A binder for fungal 60S ribosomal protein L35a faces a mixed chemical problem. At this site, strands and loops present aromatic and aliphatic side chains among arginines and lysines, so any partner meets greasy and charged surfaces side by side.

Target sequence: MSSEQSHRLYVKGKHLSYQRGKRNTNPNTSLIKIEGVDDTKAAQFYLGKKVAFVYRASKEVRGTKIRVIWGKVTRPHGNSGVVRAHFRNNLPPRSFGATVRIMLYPSSI

Starting design, a helical minibinder of 82 residues: DYEEILFKLLEEGLKIAKKAKTEDELIKKVMQKFLKFMDKYEENEFFKKREDDLFNLALIVIAVKLHGYEEILKEEVKKFFQ

This is the structural model for those sequences.
């Protein structure tokens, strides 16, 4: 795959689950598996990047049914390259396994 | 004519980017414009097949404002129709 022909400014990932907490649950924190990120060292590149969960709702708002829940990668989780992301609105449970998009931009284009 | 449709979207996105006062406003408004476009053309196979590229073009429009990425925008628009 030739990298000189690609100007892709985001990568895809999957919403795995919420971060488990017992006493002070933080439902705004989700676990994300980023494509091509298999260890904690590689995951560090993504700290601070914005994450978008894009979905289609049943009701139109501002001329579209497409909605976005924005979040930010906060820290690595475990040793296999999974990251934690904080979202302003909790990702819905039915989005487990769904695609999210991690912006490579603006700090590390 | 898909070129004309895309160029209109890009012109509108660049106008939004020019008017945005903060980075957060820039990102949200440009992205909203492109997502609305994708919704409008959901039944059009040409644009539907290229939704990842449209999402990327939105990010490039944002980057034009922040970093002066005009050359990259031109190149990616050419590739969009290839």
């Amino acid at each position: 795959m030739s990298s000189e022909q690609s100007h892709r400014l985001y990568v895809k990932g999957k919403h795995l689950s919420y971060q488990r907490g017992k006493r002070n649950t933080n439902p705004n924190t989700s676990l994300i598996k980023i494509e091509g990120v298999d260890d904690t060292k590689a995951a560090q590149f993504y700290l601070g990047k914005k994450v978008a969960f894009v979905y289609r709702a049943s009701k139109e708002v501002r001329g579209t049914k497409i909605r976005v829940i924005w979040g930010k990668v906060t820290r690595p989780h475990g040793n296999s390259g999974v990251v934690r992301a904080h979202f302003r609105n909790n990702l819905p449970p039915r989005s487990f396994g769904a695609t999210v998009r991690i912006m490579l931009y603006p700090s590390s284009i | 004519d898909y070129e004309e449709i895309l160029f209109k979207l890009l012109e509108e996105g660049l106008k939004i980017a020019k008017k945005a006062k903060t980075e957060d406003e820039l990102i949200k408004k440009v992205m909203q414009k492109f997502l609305k476009f994708m919704d409008k053309y959901e039944e059009n196979e040409f644009f539907k097949k290229r939704e990842d590229d449209l999402f990327n073009l939105a990010l490039i429009v944002i980057a034009v404002k922040l970093h002066g990425y005009e050359e990259i925008l031109k190149e990616e628009v050419k590739k969009f129709f290839q």

Every structure and outcome here comes from computation, with nothing measured in an assay. Each step edits the baseline, the best binder so far, beginning with the starting design.

Problem 1. Binder K36, in helix 2, rests against target loop residues G63 and T64. Is K36H predicted to strengthen or weaken binding?

Solution. Neither; predicted binding stays about the same, and the edit is not kept. Histidine touches both residues and adds a hydrogen bond to the target's G63 backbone, which may be worth little in competition with water.

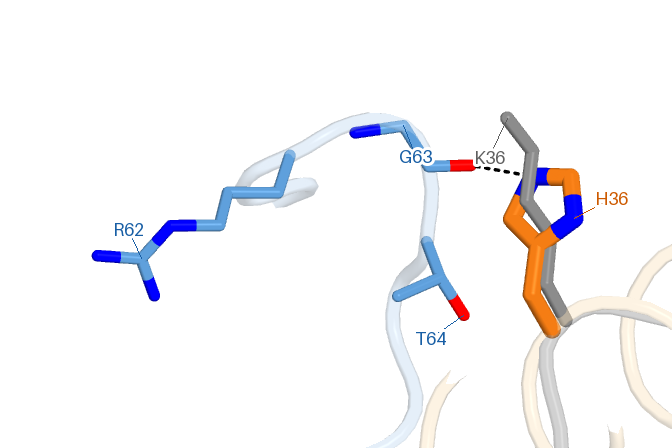
K36H near target R62, G63 and T64, with the old side chain gray, the new one orange and target residues blue. Each close-up shows one of several predicted models, with close polar atoms joined by dashes; the discussion ignores those that don't recur across predictions.

Problem 2. Binder K36 touches target G63 and T64, F55 in helix 3 lies against target Y10, R101 and M103, and E76 in helix 4 hydrogen-bonds to target H7. How would K36Q, F55E and E76Q together change the interaction?

Solution. They are predicted to weaken it greatly, leaving no reliable binding pose. A carboxylate probably suits the phenylalanine's largely nonpolar surroundings poorly, although the other edits may contribute.

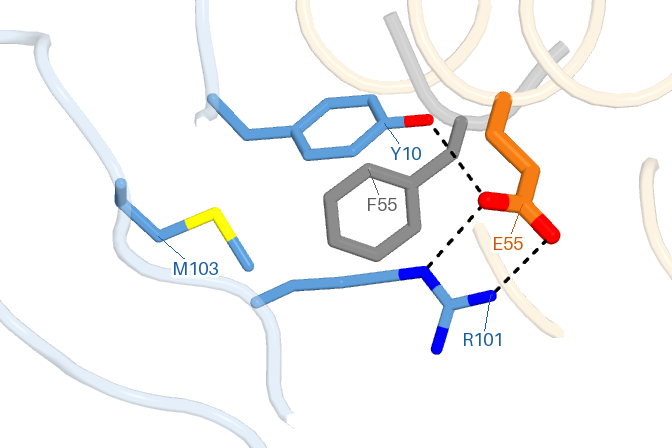
F55E beside target Y10, R101 and M103.

Problem 3. Binder E23 in helix 2 grazes target P106, F55 covers target Y10, R101 and M103, and I60 in helix 3 meets target L9. If E23V, F55Y and I60V were made, would binding suffer?

Solution. Yes, predicted binding would suffer badly, with no trustworthy arrangement of the complex. The tyrosine hydroxyl may be hard to accommodate, and valine may cover less of target L9, but neither effect is isolated.

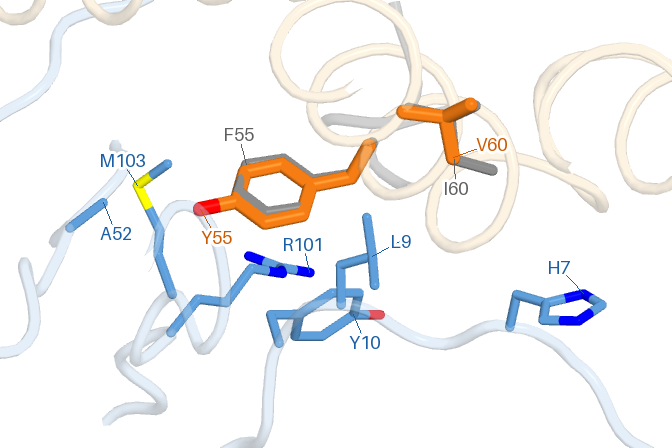
F55Y and I60V among target L9, Y10, R101 and M103.

Problem 4. Binder L35 in helix 2 sits on target I66 and V68, while E23 and helix 3's I62 only brush target P106 and Y105, respectively. Is the E23V, L35A, I62F variant predicted to strengthen or weaken binding?

Solution. It is predicted to weaken it. V23 reaches target I109 and F62 meets target M103 and Y105. A35 gains a backbone hydrogen bond to target T64 but loses V68, and binder D39 loses its own bond to T64. Removing the leucine's bulk may outweigh the gains.

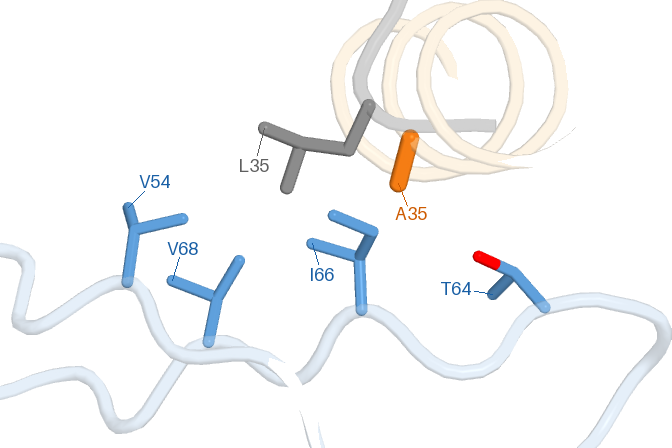
L35A facing target V54, T64, I66 and V68.

Problem 5. Binder D39 in helix 2 forms a salt bridge with target R56, hydrogen-bonds to T64 and the K65 backbone, and touches I66. How would D39I change the interaction?

Solution. It would weaken the modelled interaction. Isoleucine retains only the contact with target I66, and the likely cost is that a hydrocarbon can neither pair with arginine nor accept hydrogen bonds.

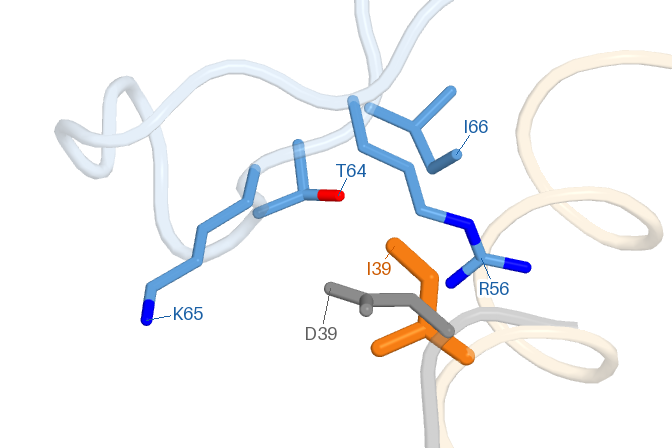
D39I beside target R56, T64, K65 and I66.

Problem 6. Binder E23 lies at the edge of target P106, and loop residue E42 leans on target R56 in a salt bridge. Would binding suffer with E23V and E42D?

Solution. No, it is predicted to hold steady, and the baseline stands. V23 has no consistent partner and some binder contacts with target Y105 lapse, but D42 preserves the salt bridge, suggesting that either acid can serve here.

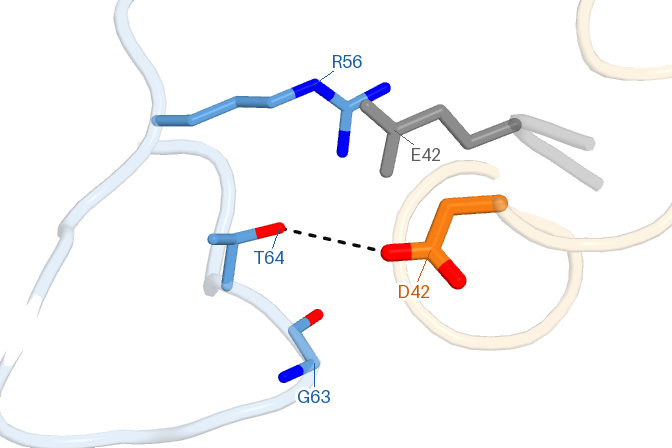
E42D near target R56, G63 and T64.

Problem 7. In binder helix 3, L59 nestles against target L9, Y10 and M103, and I60 also touches L9. Are L59T and I60T predicted to strengthen or weaken binding?

Solution. They are predicted to weaken it. T59 trades target Y10 for Y105, T60 hardly reaches target L9, and binder N56 and E76 lose hydrogen bonds to target H7. Small, polar threonines probably cover this hydrophobic patch less well.

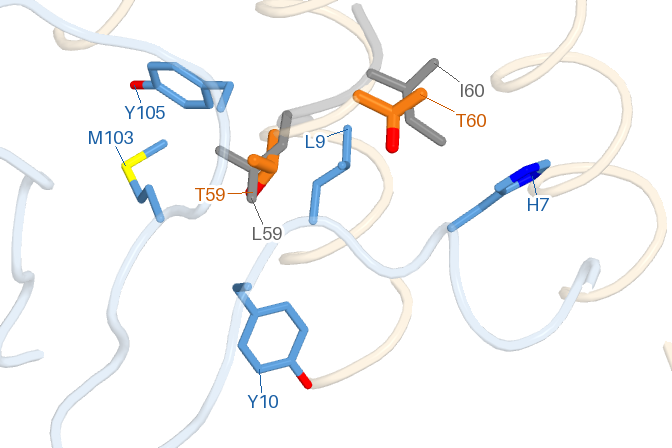
L59T and I60T with target H7, L9, Y10, M103 and Y105.

Problem 8. Binder I62 makes only glancing contact with target Y105. How would I62R change the interaction?

Solution. The prediction is that it would hardly change, so I62 stays. Arginine merely skims target Y105 and P106, suggesting a tolerant, peripheral position. Elsewhere, binder D24 gains a salt bridge with target R88 while some packing is lost.

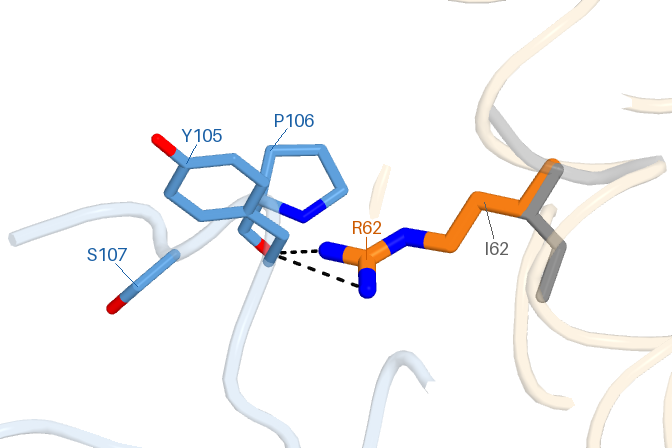
I62R near target Y105, P106 and S107.

Problem 9. Binder K79 in helix 4 touches target Q5 and hydrogen-bonds to its backbone. If K79E were made, would binding suffer?

Solution. No, computed binding would hold steady, and the edit is set aside. Glutamate gives up the bond and only grazes target S2 and E4, so the lysine's hold on this terminal segment seems to contribute little.

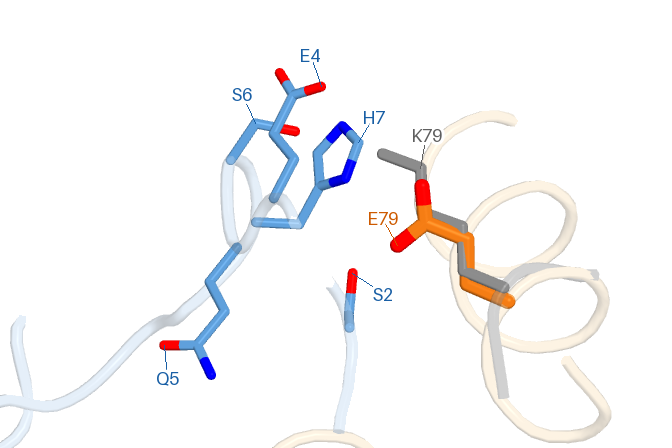
K79E alongside target S2, E4 and Q5.

Problem 10. Binder F55 contacts target Y10, R101 and M103, and I72 in helix 4 rests on target H7. Is F55R with I72S predicted to strengthen or weaken binding?

Solution. The pair is predicted to weaken it sharply, and no dependable pose emerges. Arginine would bring positive charge close to target R101, while serine removes nonpolar bulk. Either could be costly.

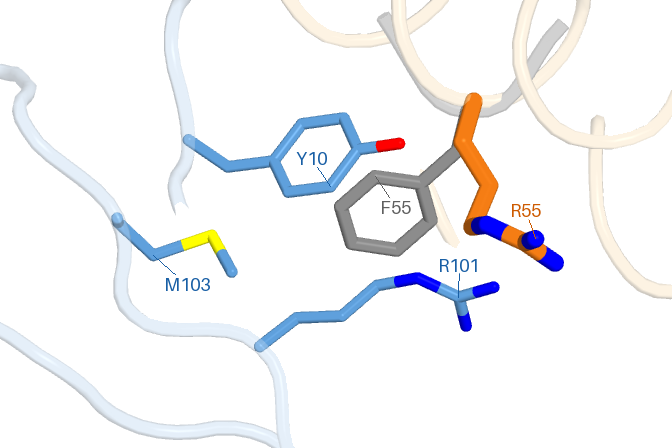
F55R overlaid on the baseline's pose, with target Y10, R101 and M103.

Problem 11. Binder Q32 in helix 2 brushes target T64 and I66, and H67 in helix 3 lies against target Y105. How would Q32M and H67Y change the interaction?

Solution. They would strengthen the predicted interaction, and both enter the baseline. M32 lightly touches target I66 and V68, Y67 stays on target Y105, and binder L59 now reaches that ring too, although some hydrogen bonds disappear elsewhere. Better nonpolar coverage is a plausible reason, but neither edit can be credited alone.

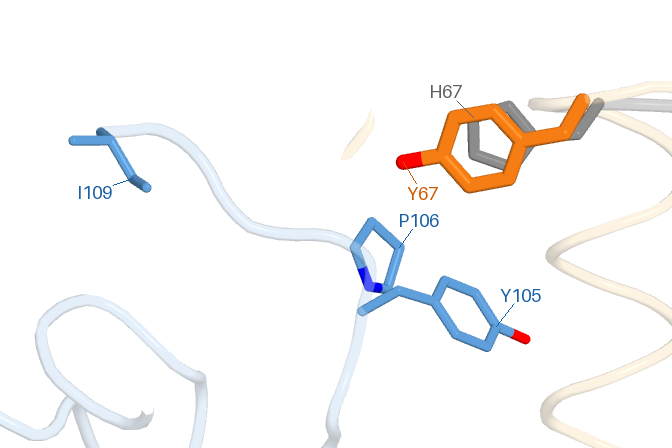
H67Y beside target Y105, P106 and I109.

Problem 12. In this new baseline, binder I72 still rests on target H7. Would I72M make binding suffer?

Solution. No, it is expected to stay level, and I72 remains. Methionine touches the same histidine, apparently doing the same job with a side chain of similar size.

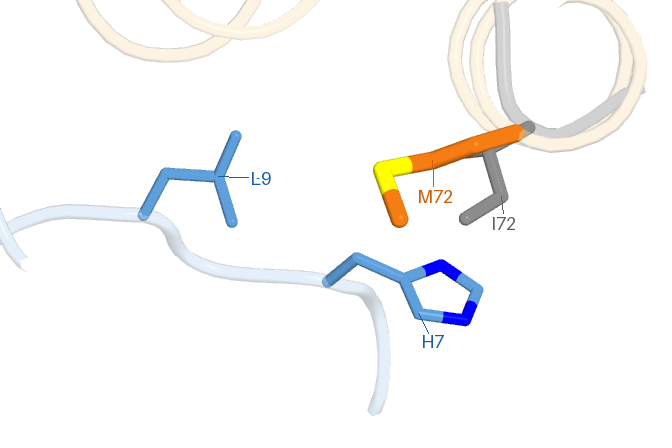
I72M next to target H7 and L9.

Problem 13. Binder D39 now pairs with target R56, hydrogen-bonds to T64 and touches I66. Is D39E predicted to strengthen or weaken binding?

Solution. It is predicted to strengthen it, and E39 joins the baseline. Glutamate keeps those interactions, settles against target T64 and restores the hydrogen bond to the target's K65 backbone, lost in step 11. Its extra methylene probably lets the same charge reach the loop more comfortably.

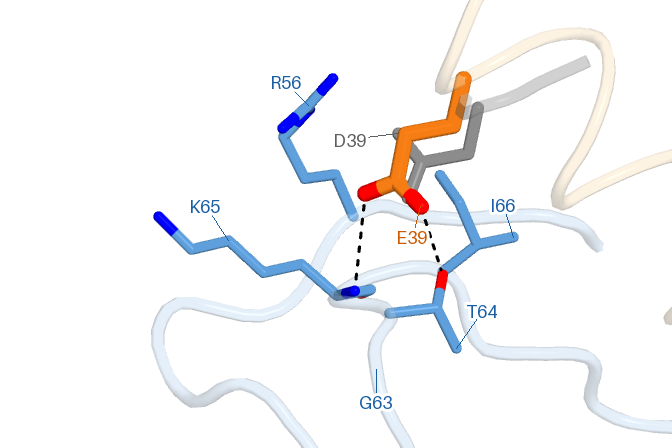
D39E with target R56, T64, K65 and I66.

Problem 14. Binder F55 sits on target Y10, R101 and M103, I60 meets target L9, and Y69 in helix 4 has no consistent partner. How would F55E, I60H and Y69K change the interaction?

Solution. They would severely weaken predicted binding, and the binder cannot be placed with confidence. As in step 2, replacing the aromatic ring with an acid is a likely cause, perhaps compounded by a more polar residue beside target L9.

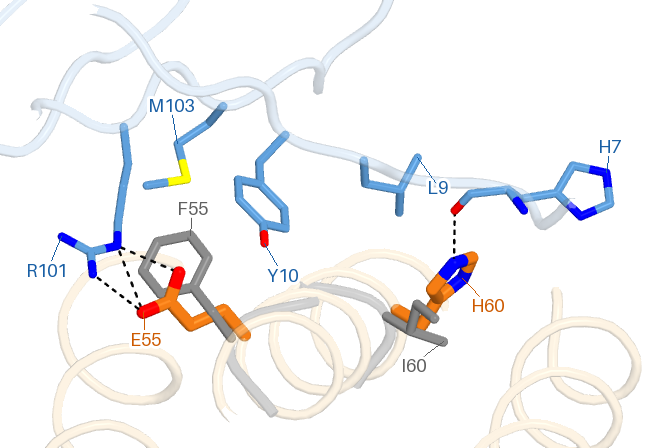
F55E and I60H among target L9, Y10, R101 and M103.

Problem 15. Binder E39 engages target R56, T64, K65 and I66, while N56 in helix 3 hydrogen-bonds to the target backbone at H7 and L9 and touches R8 and Y10. If E39P and N56D were made, would binding suffer?

Solution. Yes, it is predicted to suffer greatly, with no reliable pose to inspect. Proline removes the charge and may distort helix 2, and aspartate lacks the amide group that lets asparagine donate a hydrogen bond. The blame cannot be divided between them.

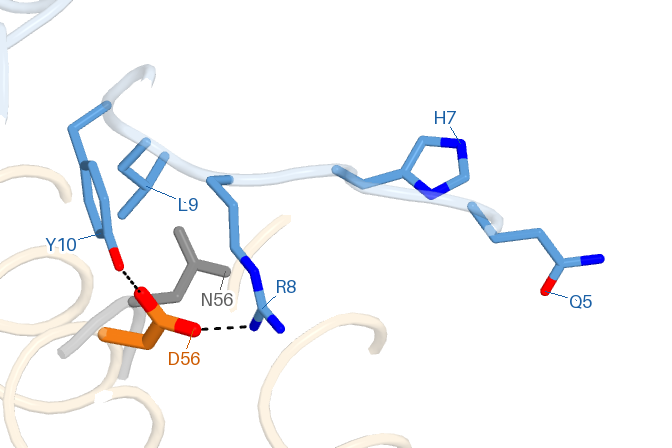
N56D beside target H7, R8, L9 and Y10.

Problem 16. Binder I27 in helix 2 contacts target K50 and W70, A63 in helix 3 grazes target L9, and K79 now just brushes target H7. Is the I27V, A63G, K79R variant predicted to strengthen or weaken binding?

Solution. It is predicted to strengthen it, and all three edits are carried forward. V27 keeps only target W70, binder G63 skims target Y105, and R79 lies against target E4 and hydrogen-bonds to its backbone. Binder Y69 also meets target L9. A closer fit along the target's N-terminal segment may explain the gain, which belongs to the edits as a group.

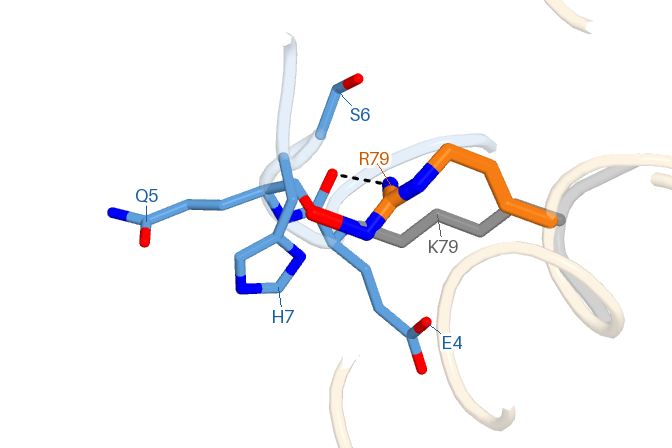
K79R alongside target E4, Q5, S6 and H7.

Problem 17. Binder E39 bonds with target R56, T64 and K65, and E76 hydrogen-bonds to both the side chain and backbone of target H7. How would E39L and E76Q change the interaction?

Solution. They would weaken the computed interaction greatly. L39 touches only target I66, and Q76 barely reaches target Q5, S6 and H7. Losing polar anchors at two separate places probably explains the size of the drop.

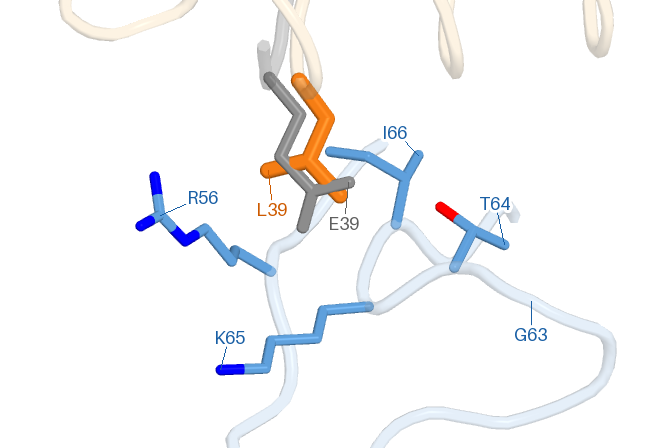
E39L near target R56, T64, K65 and I66.

Problem 18. Binder F55 covers target Y10, R101 and M103, I62 now rests on target Y105, and I72 touches target H7. Would binding suffer with F55W, I62V and I72Y?

Solution. Yes, predicted binding would suffer. W55 keeps the same partners and adds target V54, V62 stays on target Y105, and Y72 exchanges packing for a hydrogen bond to the target's H7 backbone. Binder Y67 and R79 lose some packing, but with gains elsewhere, the contacts do not clearly explain the result.

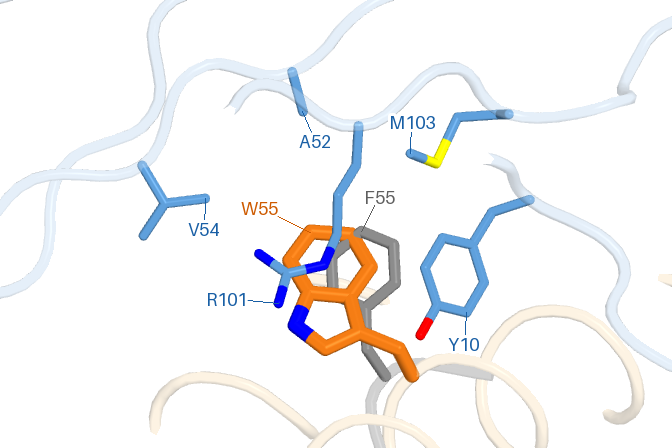
F55W among target Y10, V54, R101 and M103.

Problem 19. Binder E39 pairs with target R56, lies against T64 and I66, and hydrogen-bonds to T64 and the K65 backbone. Is E39D predicted to strengthen or weaken binding in this baseline?

Solution. It is predicted to weaken it greatly. Aspartate keeps the salt bridge and the bond to target T64, but loses the packing there and the bond to the K65 backbone. Binder R79 also loses its packing against target E4. Together with step 13, this suggests that reach matters as well as charge.

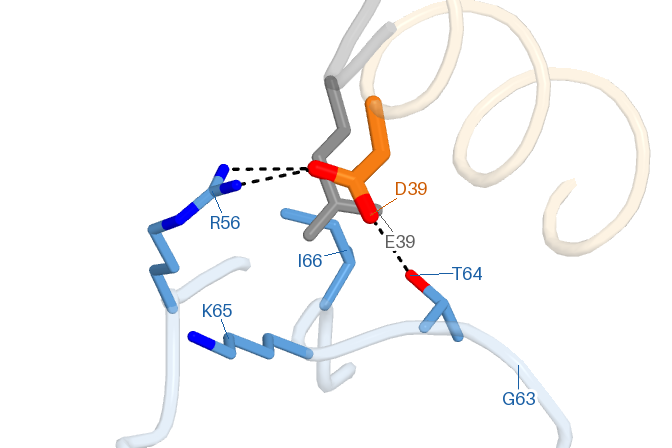
E39D beside target R56, T64, K65 and I66.

The best design overall is the baseline from step 16. It carries I27V, Q32M, D39E, A63G, H67Y and K79R, has a confidently modelled interface, and is predicted to bind far better than the starting design.

Final sequence: DYEEILFKLLEEGLKIAKKAKTEDELVKKVMMKFLKFMEKYEENEFFKKREDDLFNLALIVIGVKLYGYEEILKEEVKRFFQ

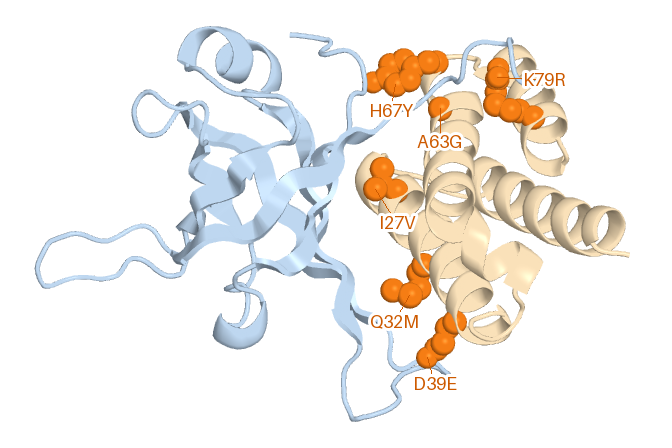
The final complex, with the target pale blue, the binder pale orange and side chains that differ from the start as orange spheres.

The predictions favor a binder with a hydrophobic center flanked by well-placed polar groups. In the center, binder F55, L59 and I60 cover the target surface formed by L9, Y10, R101 and M103. Every variant replacing F55 fares worse, even with another aromatic, though each also carries other edits. Nonpolar bulk appears useful at binder position 35, facing target I66, and the favored design places Y67 against target Y105 and P106.

The clearest polar preference is for glutamate at binder position 39, which pairs with target R56 and reaches the K65 backbone. The favored design also keeps the amide of N56 and the acid of E76 for hydrogen bonds around target H7. Binder D52 and D53 pair with target K12, R101 and R8, and binder M31 rests on target W70, but no step tests them. Binder positions 36, 42, 62, 72 and 79 each tolerate at least one substitution.

The predictions argue against a shorter or nonpolar side chain at binder position 39 and, less directly, against charged or small polar residues in the hydrophobic center and changes to the hydrogen-bonding groups at positions 56 and 76.